The starting design is a nanobody of 122 residues that lies along a helix of pyridoxamine 5'-phosphate oxidase from Nocardia, using its framework as well as its loops. All structures and binding effects here are computed, and none has been measured.

Target: MKKLSTISDTECRVLLRSVPVARIAYLEDGVPAIRPINFTVAGDRIVVWTVPGAHGSAVTGQTVAVQVDRIDPDSHSGWTVLITGPATAISDIDELVAAADIPRRPWVTTPHDQVIGIDIERISGLRLPPAP

Starting nanobody: QVQLVESGGGVVQAGGSLRLSCAASGSLFSYNIMAWYRQAPGNVRRLVAAIFSRSGETNYEDSVRGRFTISRDNAENTVSLQMNSLKPEDTAIYYCNVMQIIPAKGPTIDSWGQGTQVTVSS

Predicted structure:
Amino acid sequence: MKKLSTISDTECRVLLRSVPVARIAYLEDGVPAIRPINFTVAGDRIVVWTVPGAHGSAVTGQTVAVQVDRIDPDSHSGWTVLITGPATAISDIDELVAAADIPRRPWVTTPHDQVIGIDIERISGLRLPPAP
Amino acid sequence: QVQLVESGGGVVQAGGSLRLSCAASGSLFSYNIMAWYRQAPGNVRRLVAAIFSRSGETNYEDSVRGRFTISRDNAENTVSLQMNSLKPEDTAIYYCNVMQIIPAKGPTIDSWGQGTQVTVSS
């Protein structure tokens, strides 16, 4: 039987920055949706420029979940980090770029796209041991 | 691939200091996180401190904040851990770690050193 161990808040925040892709879970018209996102970390926020297949307005105004992981498909070992927090539109992108390791001018495909910030209200992680 | 060699471990009295060093050899992608982990007997390996290559941002486990300082030299591809005010509970094998972030390659690549023993006697 695999033994799961918890990952400290500090290590979760380090691991969060070690991968470029996460999955966001949110309610779209009352129905759960999960979509992949590219993101960066800015202080106590996750910054997302685009949620493929959705407008940012479908995501903001609610508490969302974001999962980041790296799991070896052969050994099943790795880690997962789960973040929960409110999603809001970010109006001061220059401050976030200065605080984060992200490009200063993110691409925007439409004039109505919003940069989404997700406050890290809860963060937790699990380390997955190799399968026997 | 990247090879990591730790040095600087040893035996020290409580209240003393040690400086750990880790040299990375081989090709290291410019986006990386260098870290120190430690493993006490009977416990899982846990993060001590990390430093990001681009920003120089540092992260410390709460139990070491204010006593340990992580630093890196990007020209030499080395990471160091200055450990002050050492306590017996800091006794562990300390491991150097590099997490390479290669955006076009998929999974992040972890590299680990062999470990260096730190023993703090009371």
């Amino acid at each position: 039987m695999k033994k799961l161990s918890t990952i400290s808040d500090t290590e979760c925040r380090v691991l969060l920055r070690s991968v470029p892709v996460a999955r966001i879970a949110y309610l779209e018209d009352g129905v759960p949706a999960i979509r992949p996102i590219n993101f960066t970390v800015a202080g106590d926020r996750i910054v997302v420029w685009t949620v493929p297949g959705a407008h940012g307005s479908a995501v903001t105004g609610q508490t969302v979940a974001v999962q980041v992981d790296r799991i070896d498909p052969d050994s099943h070992s790795g880690w997962t980090v789960l973040i929960t927090g409110p999603a809001t539109a970010i109006s001061d992108i220059d401050e976030l770029v200065a605080a984060a390791d992200i490009p200063r001018r993110p691409w925007v495909t439409t004039p109505h796209d919003q940069v989404i910030g997700i406050d890290i209200e809860r963060i937790s992680g699990l380390r997955l041991p190799p399968a026997p | 691939q990247v090879q990591l060699v730790e040095s600087g471990g040893g035996v020290v009295q409580a209240g003393g200091s040690l400086r750990l060093s880790c040299a990375a050899s081989g090709s290291l992608f410019s986006y990386n996180i260098m870290a120190w982990y430690r493993q006490a007997p009977g416990n899982v390996r846990r993060l001590v401190a990390a430093i990001f290559s681009r920003s120089g941002e540092t992260n410390y486990e709460d139990s070491v904040r204010g006593r340990f300082t992580i630093s890196r030299d990007n020209a030499e591809n080395t990471v160091s851990l200055q450990m002050n005010s050492l306590k017996p509970e800091d006794t562990a094998i300390y491991y150097c770690n590099v997490m390479q972030i290669i955006p076009a390659k998929g999974p992040t690549i972890d590299s680990w050193g062999q470990g260096t023993q730190v023993t703090v006697s009371s």

Numbering runs sequentially along each chain, with no antibody scheme. The binder's I33, L47, A50, F52 and N59 cover the target helix from T10 to S18. Around them, binder Y37, R46 and E61 hydrogen-bond to target E11, the T6 backbone and S8, respectively. Salt bridges join binder E57 to target R17 and binder D110 to target R70.

The first mutant is I101V+T108P, in CDR3. I101 rests against target S18, while T108 hydrogen-bonds to that residue's backbone and leans on target R70. According to the prediction, it binds about as well as the start, which we keep. V101 reaches target S18, V19 and P20, and P108 makes a backbone hydrogen bond to R70, but the threonine's bond to S18 is gone.

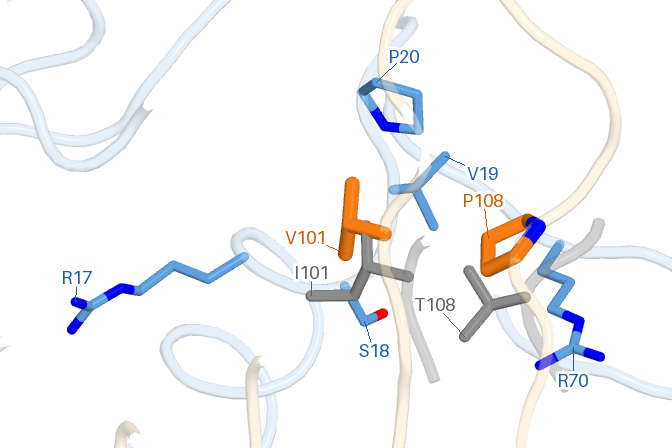
I101V+T108P near target S18, P20 and R70, with old side chains gray, new ones orange and target residues blue. These views use one predicted model apiece and draw its polar contacts as dashes; some don't hold up in repeat predictions, and the text doesn't count them.

I101V alone trims the side chain beside target S18 by one carbon. The computed verdict is favorable, and this becomes the best design so far. V101 now meets the target's I102, and binder T108 settles against S18. The smaller side chain may let the loop seat better, a gain that the proline apparently cancelled.

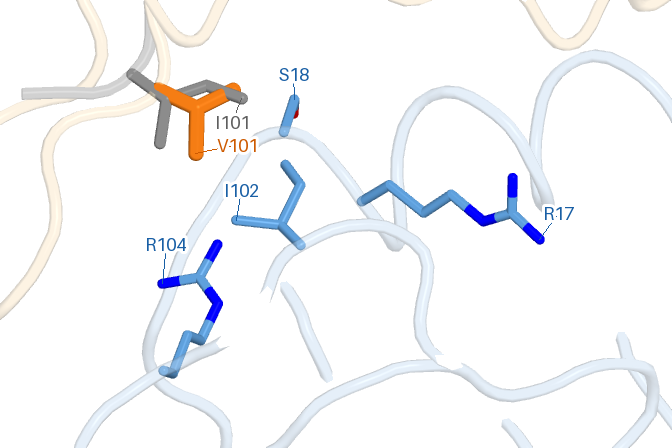
I101V with target R17, S18, I102 and R104.

A50I+N59M alters two CDR2 residues that touch target V14. If we introduce it, we expect much looser binding, and the binder can no longer be placed with confidence. There may be little spare room over V14, though either change could be responsible.

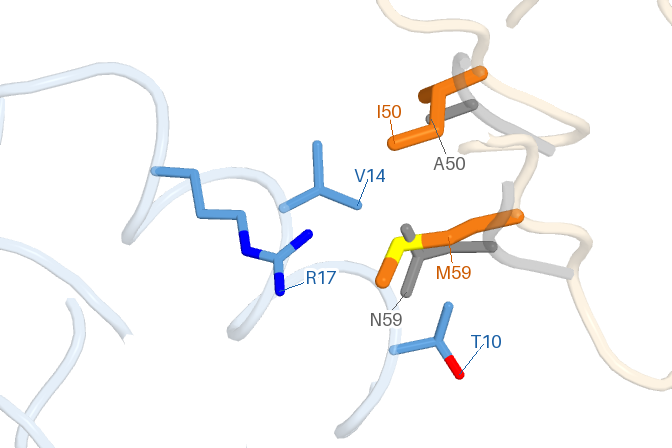
A50I+N59M beside target T10, V14 and R17.

In E57F+A104L, the CDR2 glutamate pairs with target R17 but also lies near the like-charged target D101, and the CDR3 alanine grazes target W107. Affinity is estimated to be far below that of the best design so far. No reliable pose emerges. Losing the salt bridge plausibly outweighs any relief from repulsion, although the leucine may contribute.

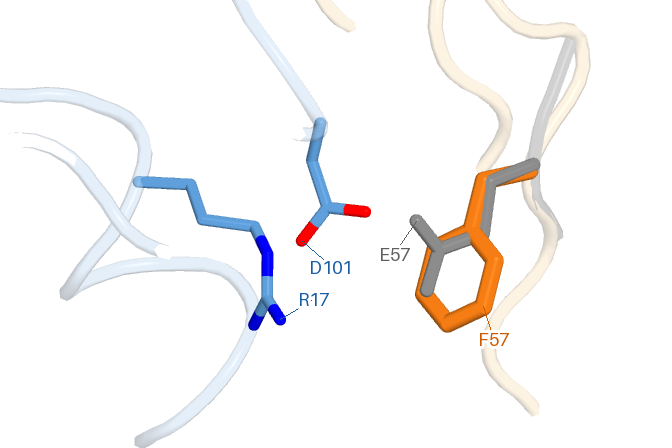
E57F with target R17 and D101.

D110S replaces the CDR3 aspartate paired with target R70. The prediction has this mutant binding worse. Serine makes no lasting contact, and binder T108 eases away from target S18. Binder L47 and F52 gain contacts on the helix, but these seem not to make up for the missing charge pair.

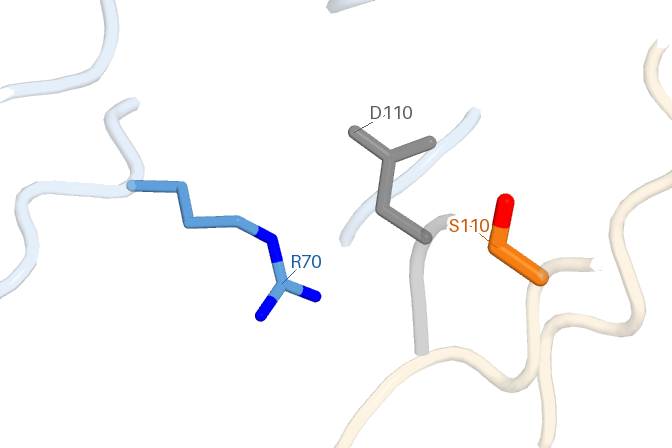
D110S and target R70.

L28I+P103R changes a CDR1 and a CDR3 residue, neither in regular contact with the target. Here the modelled verdict is favorable, and both are carried forward. The new side chains also stay clear of the target. Elsewhere, binder F52 gains target V14 and binder M99 gains target L15, while T108 loses a backbone hydrogen bond to target R70. The effect looks indirect, and I cannot assign it to either change.

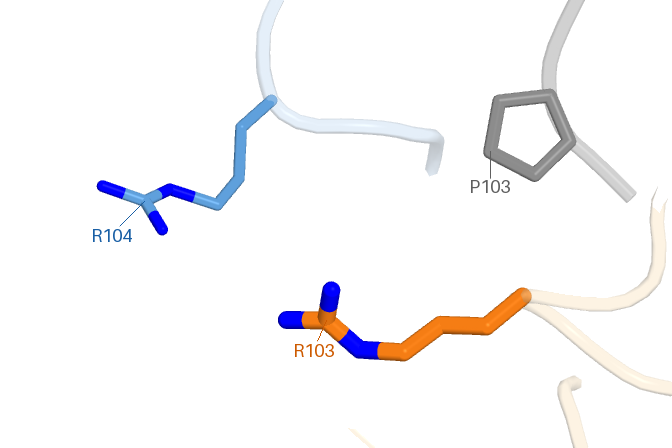
P103R near target R104, with the old binder laid onto the new pose.

M99T+I109W is also in CDR3, where M99 lies across target V14, L15 and S18, and I109 just brushes target R70. With these changes, we expect binding to loosen greatly. T99 only skims S18 and R70, W109 finds no stable partner, and binder R46 loses its bond to the target's T6 backbone. Threonine is probably too short to replace methionine's hydrophobic cover, though the tryptophan is not tested separately.

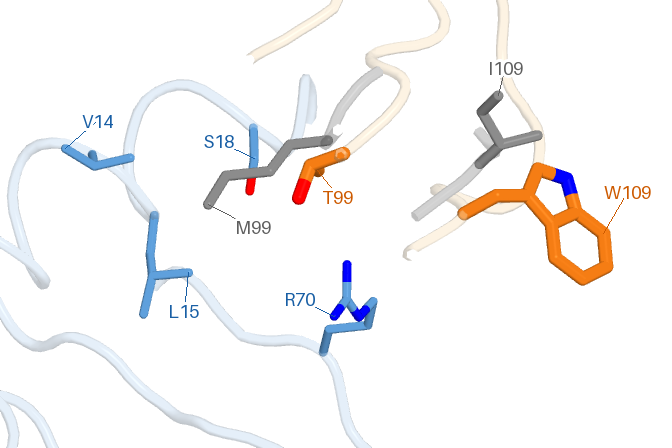
M99T+I109W with target V14, L15, S18 and R70.

F52V replaces the CDR2 ring that sits against target V14 and R17. Estimated affinity falls far below that of the best design so far, and no convincing pose remains. This single change shows that the position matters. A phenyl ring can cover both a valine and the long arm of an arginine, which the smaller side chain presumably cannot.

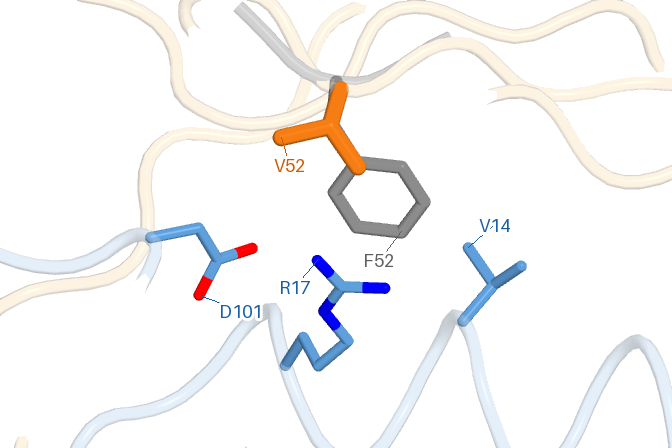
F52V laid onto the earlier design's pose, with target V14, R17 and D101.

Next comes R54T+D110F. In CDR2, R54 hydrogen-bonds to the backbone of the target's I102 and touches its P103, while D110 holds the salt bridge to target R70. The mutant is predicted to bind far worse. T54 loses touch with the target, and F110 lies against target R70 and W79 with no charge to offer. That fits the serine result, although losing R54 may add to the cost.

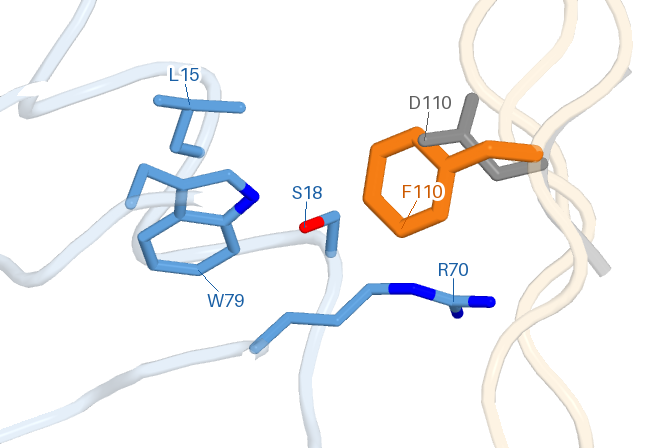
D110F among target L15, S18, R70 and W79.

I102F puts a ring at the binder's own position 102, a CDR3 site without persistent target contact. The computed verdict is unfavorable. The phenylalanine reaches the target's P20, I102 and P103, but binder M99 lets go of target L15. Accommodating the ring may pull the loop from a better position.

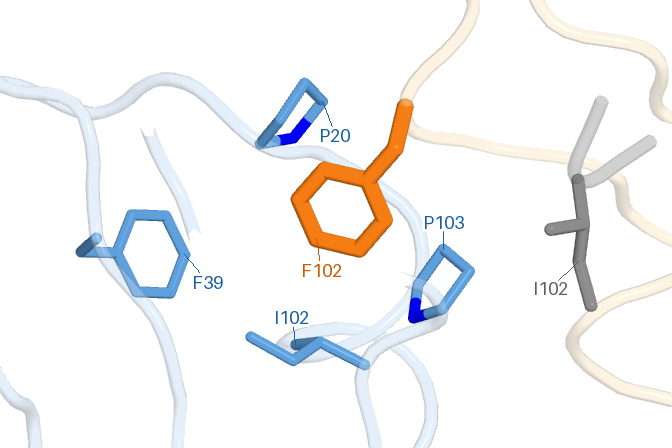
Binder I102F near target P20, F39, I102 and P103, with the old binder laid onto the new pose.

F52G+R103E removes the ring over target V14 and R17 and reverses the charge of a CDR3 residue that has no regular partner. We expect far looser binding from this pair, which yields no dependable pose. Given the valine result, losing the ring could be enough, so we learn little about E103.

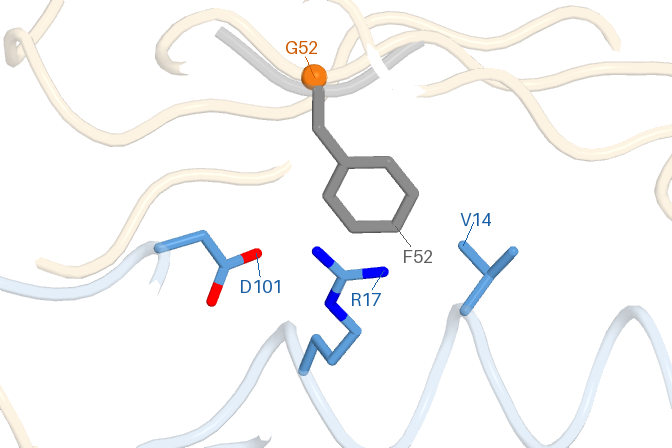
F52G laid onto the earlier design's pose, with target V14, R17 and D101.

A50D+F52W changes two residues that share target V14, with F52 also touching target R17. Its affinity is estimated to be much lower than that of the best design so far, and its placement is uncertain. A carboxylate against valine would be costly to bury, and tryptophan may be too bulky, but the pair does not separate these explanations.

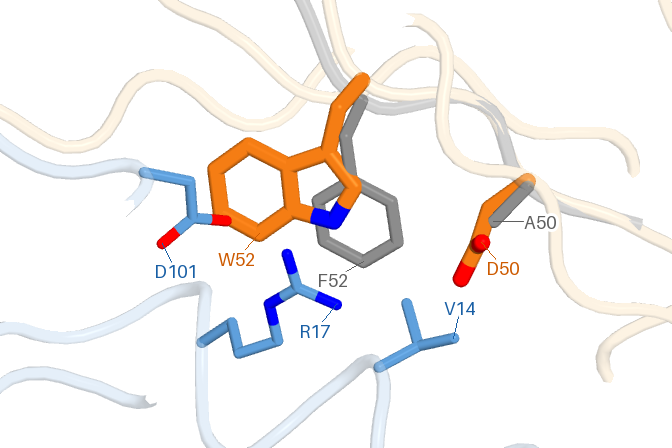
A50D+F52W laid onto the earlier design's pose, with target V14, R17 and D101.

In P107Y+D110E, the CDR3 proline has no settled target contact, and the aspartate lies against target R70 in a salt bridge. According to the prediction, this mutant binds better, and it becomes the best design so far. E110 keeps the bridge, and Y107 lightly touches target P20. Binder R103 now meets P20 too, and L47 gains a backbone hydrogen bond to target E11, although M99 loses target L15. A longer acid or a loop freed of proline could each improve the fit.

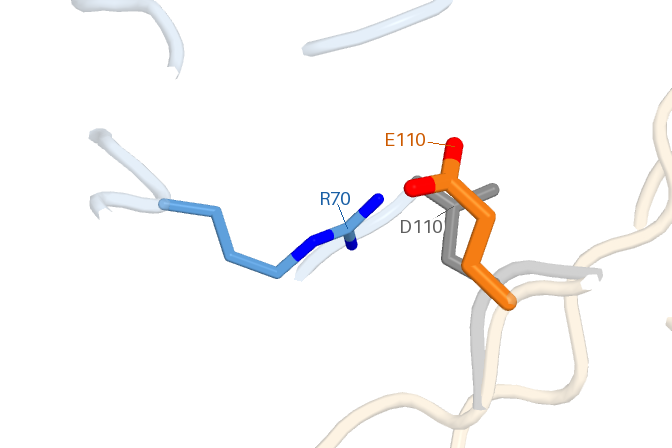
D110E and target R70.

T58K+Q100R adds positive charge at CDR2 and CDR3 positions that do not engage the target. The modelled verdict is neutral, so we carry neither forward. Both new side chains remain unengaged, which probably explains the tolerance, and binder Y37 loses its packing against target E11.

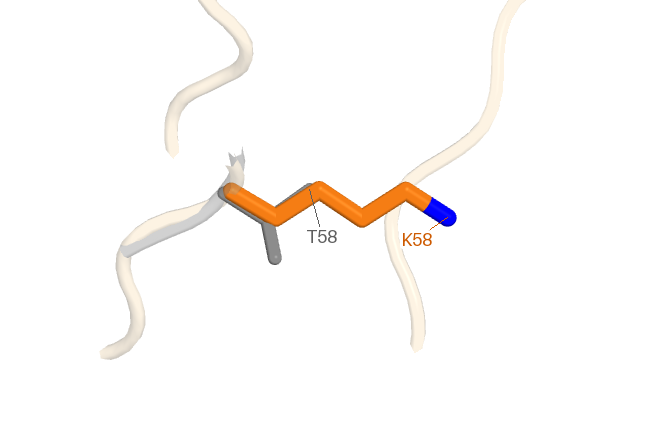
T58K, with no target residue close enough to be drawn.

N59W enlarges a CDR2 residue that touches target V14. If we introduce it, the model gives looser binding. Tryptophan spreads over target T10, R13, V14 and R17, but the salt bridge from binder E57 to R17 disappears. The added surface seems a poor trade for that pairing.

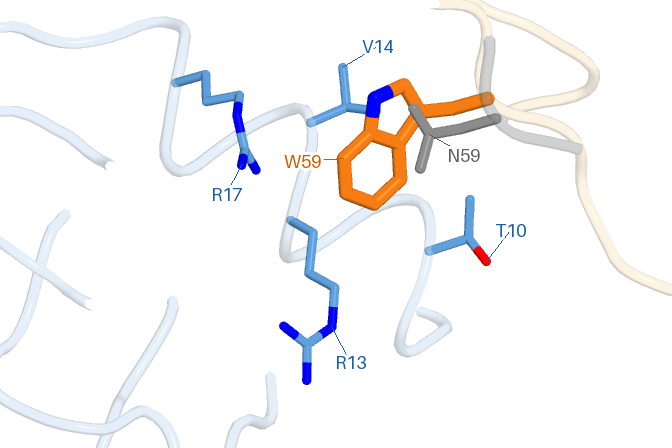
N59W with target T10, R13, V14 and R17.

E57I+Y107N changes the acid paired with target R17 and the tyrosine at the edge of target P20. Estimated affinity is far lower than for the best design so far, with no trustworthy pose. As with E57F, a hydrophobic residue replaces the arginine's partner. I suspect that is the common cause, though both mutants carry a second change.

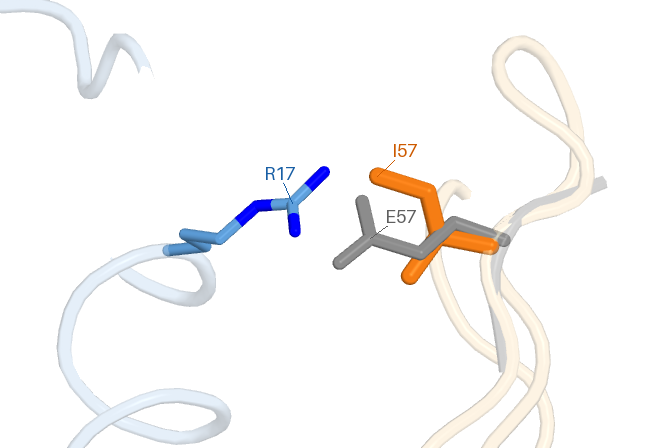
E57I laid onto the earlier design's pose, with target R17.

Y107W+T108K alters that same lightly engaged tyrosine and the threonine that bonds to the target's S18 backbone and touches R70. The prediction is for much worse binding, and the complex is poorly defined. Lysine would give up the hydroxyl and bring positive charge near R70, but the bulkier tryptophan could also be at fault.

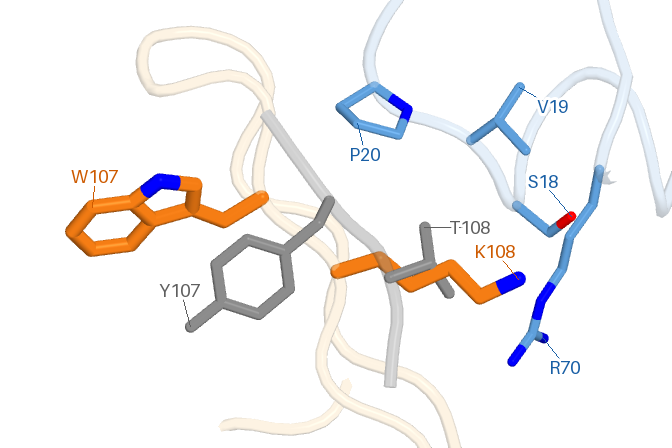
Y107W+T108K with target S18, V19, P20 and R70.

T58K+Y107R combines a lysine at the unengaged CDR2 site with another replacement for the tyrosine skimming target P20. The computed verdict is neutral, and the best design so far stands. R107 brushes P20 much as tyrosine does, and K58 stays free. Binder V44 gains contact with target R127, while Y37 again loses its packing against target E11. Position 107 apparently does not need an aromatic ring.

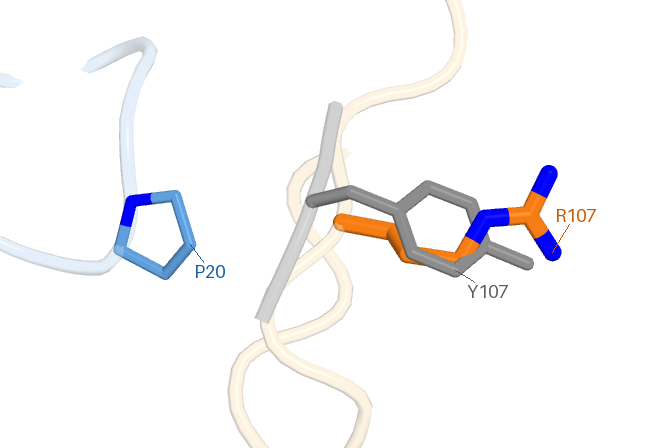
Y107R and target P20.

The best design overall carries L28I+I101V+P103R+P107Y+D110E. It is predicted to bind far better than the start, with moderate confidence in the modelled interface.

Final nanobody: QVQLVESGGGVVQAGGSLRLSCAASGSIFSYNIMAWYRQAPGNVRRLVAAIFSRSGETNYEDSVRGRFTISRDNAENTVSLQMNSLKPEDTAIYYCNVMQVIRAKGYTIESWGQGTQVTVSS

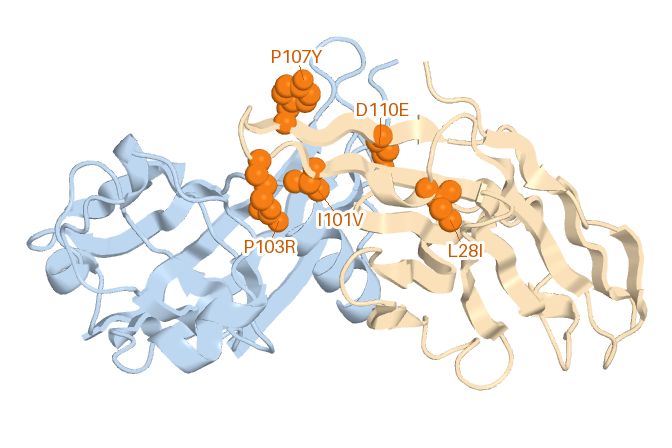
The final complex, with the target pale blue, the binder pale orange and side chains that differ from the start as orange spheres.

For this target, the predictions favor a close fit over the helix around V14, with acids facing its R17 and R70. On the binder, that means phenylalanine at 52, compact residues such as A50 and N59, glutamate at 57 and an acid at 110, glutamate in the best design. In CDR3, they favor valine at 101 and retaining M99 and T108, all beside target S18. The framework contacts from Y37, R46, L47 and E61 are present in the final design but were never tested by substitution.

The clearest things to avoid are shrinking F52, removing the charge at 110, and placing tryptophan at 59 or phenylalanine at 102, where extra contacts come with weaker predicted binding. The preferences at 50, 57, 99 and 108 are less certain because they rest on paired changes. Positions 58, 100 and 107 appear to leave more freedom.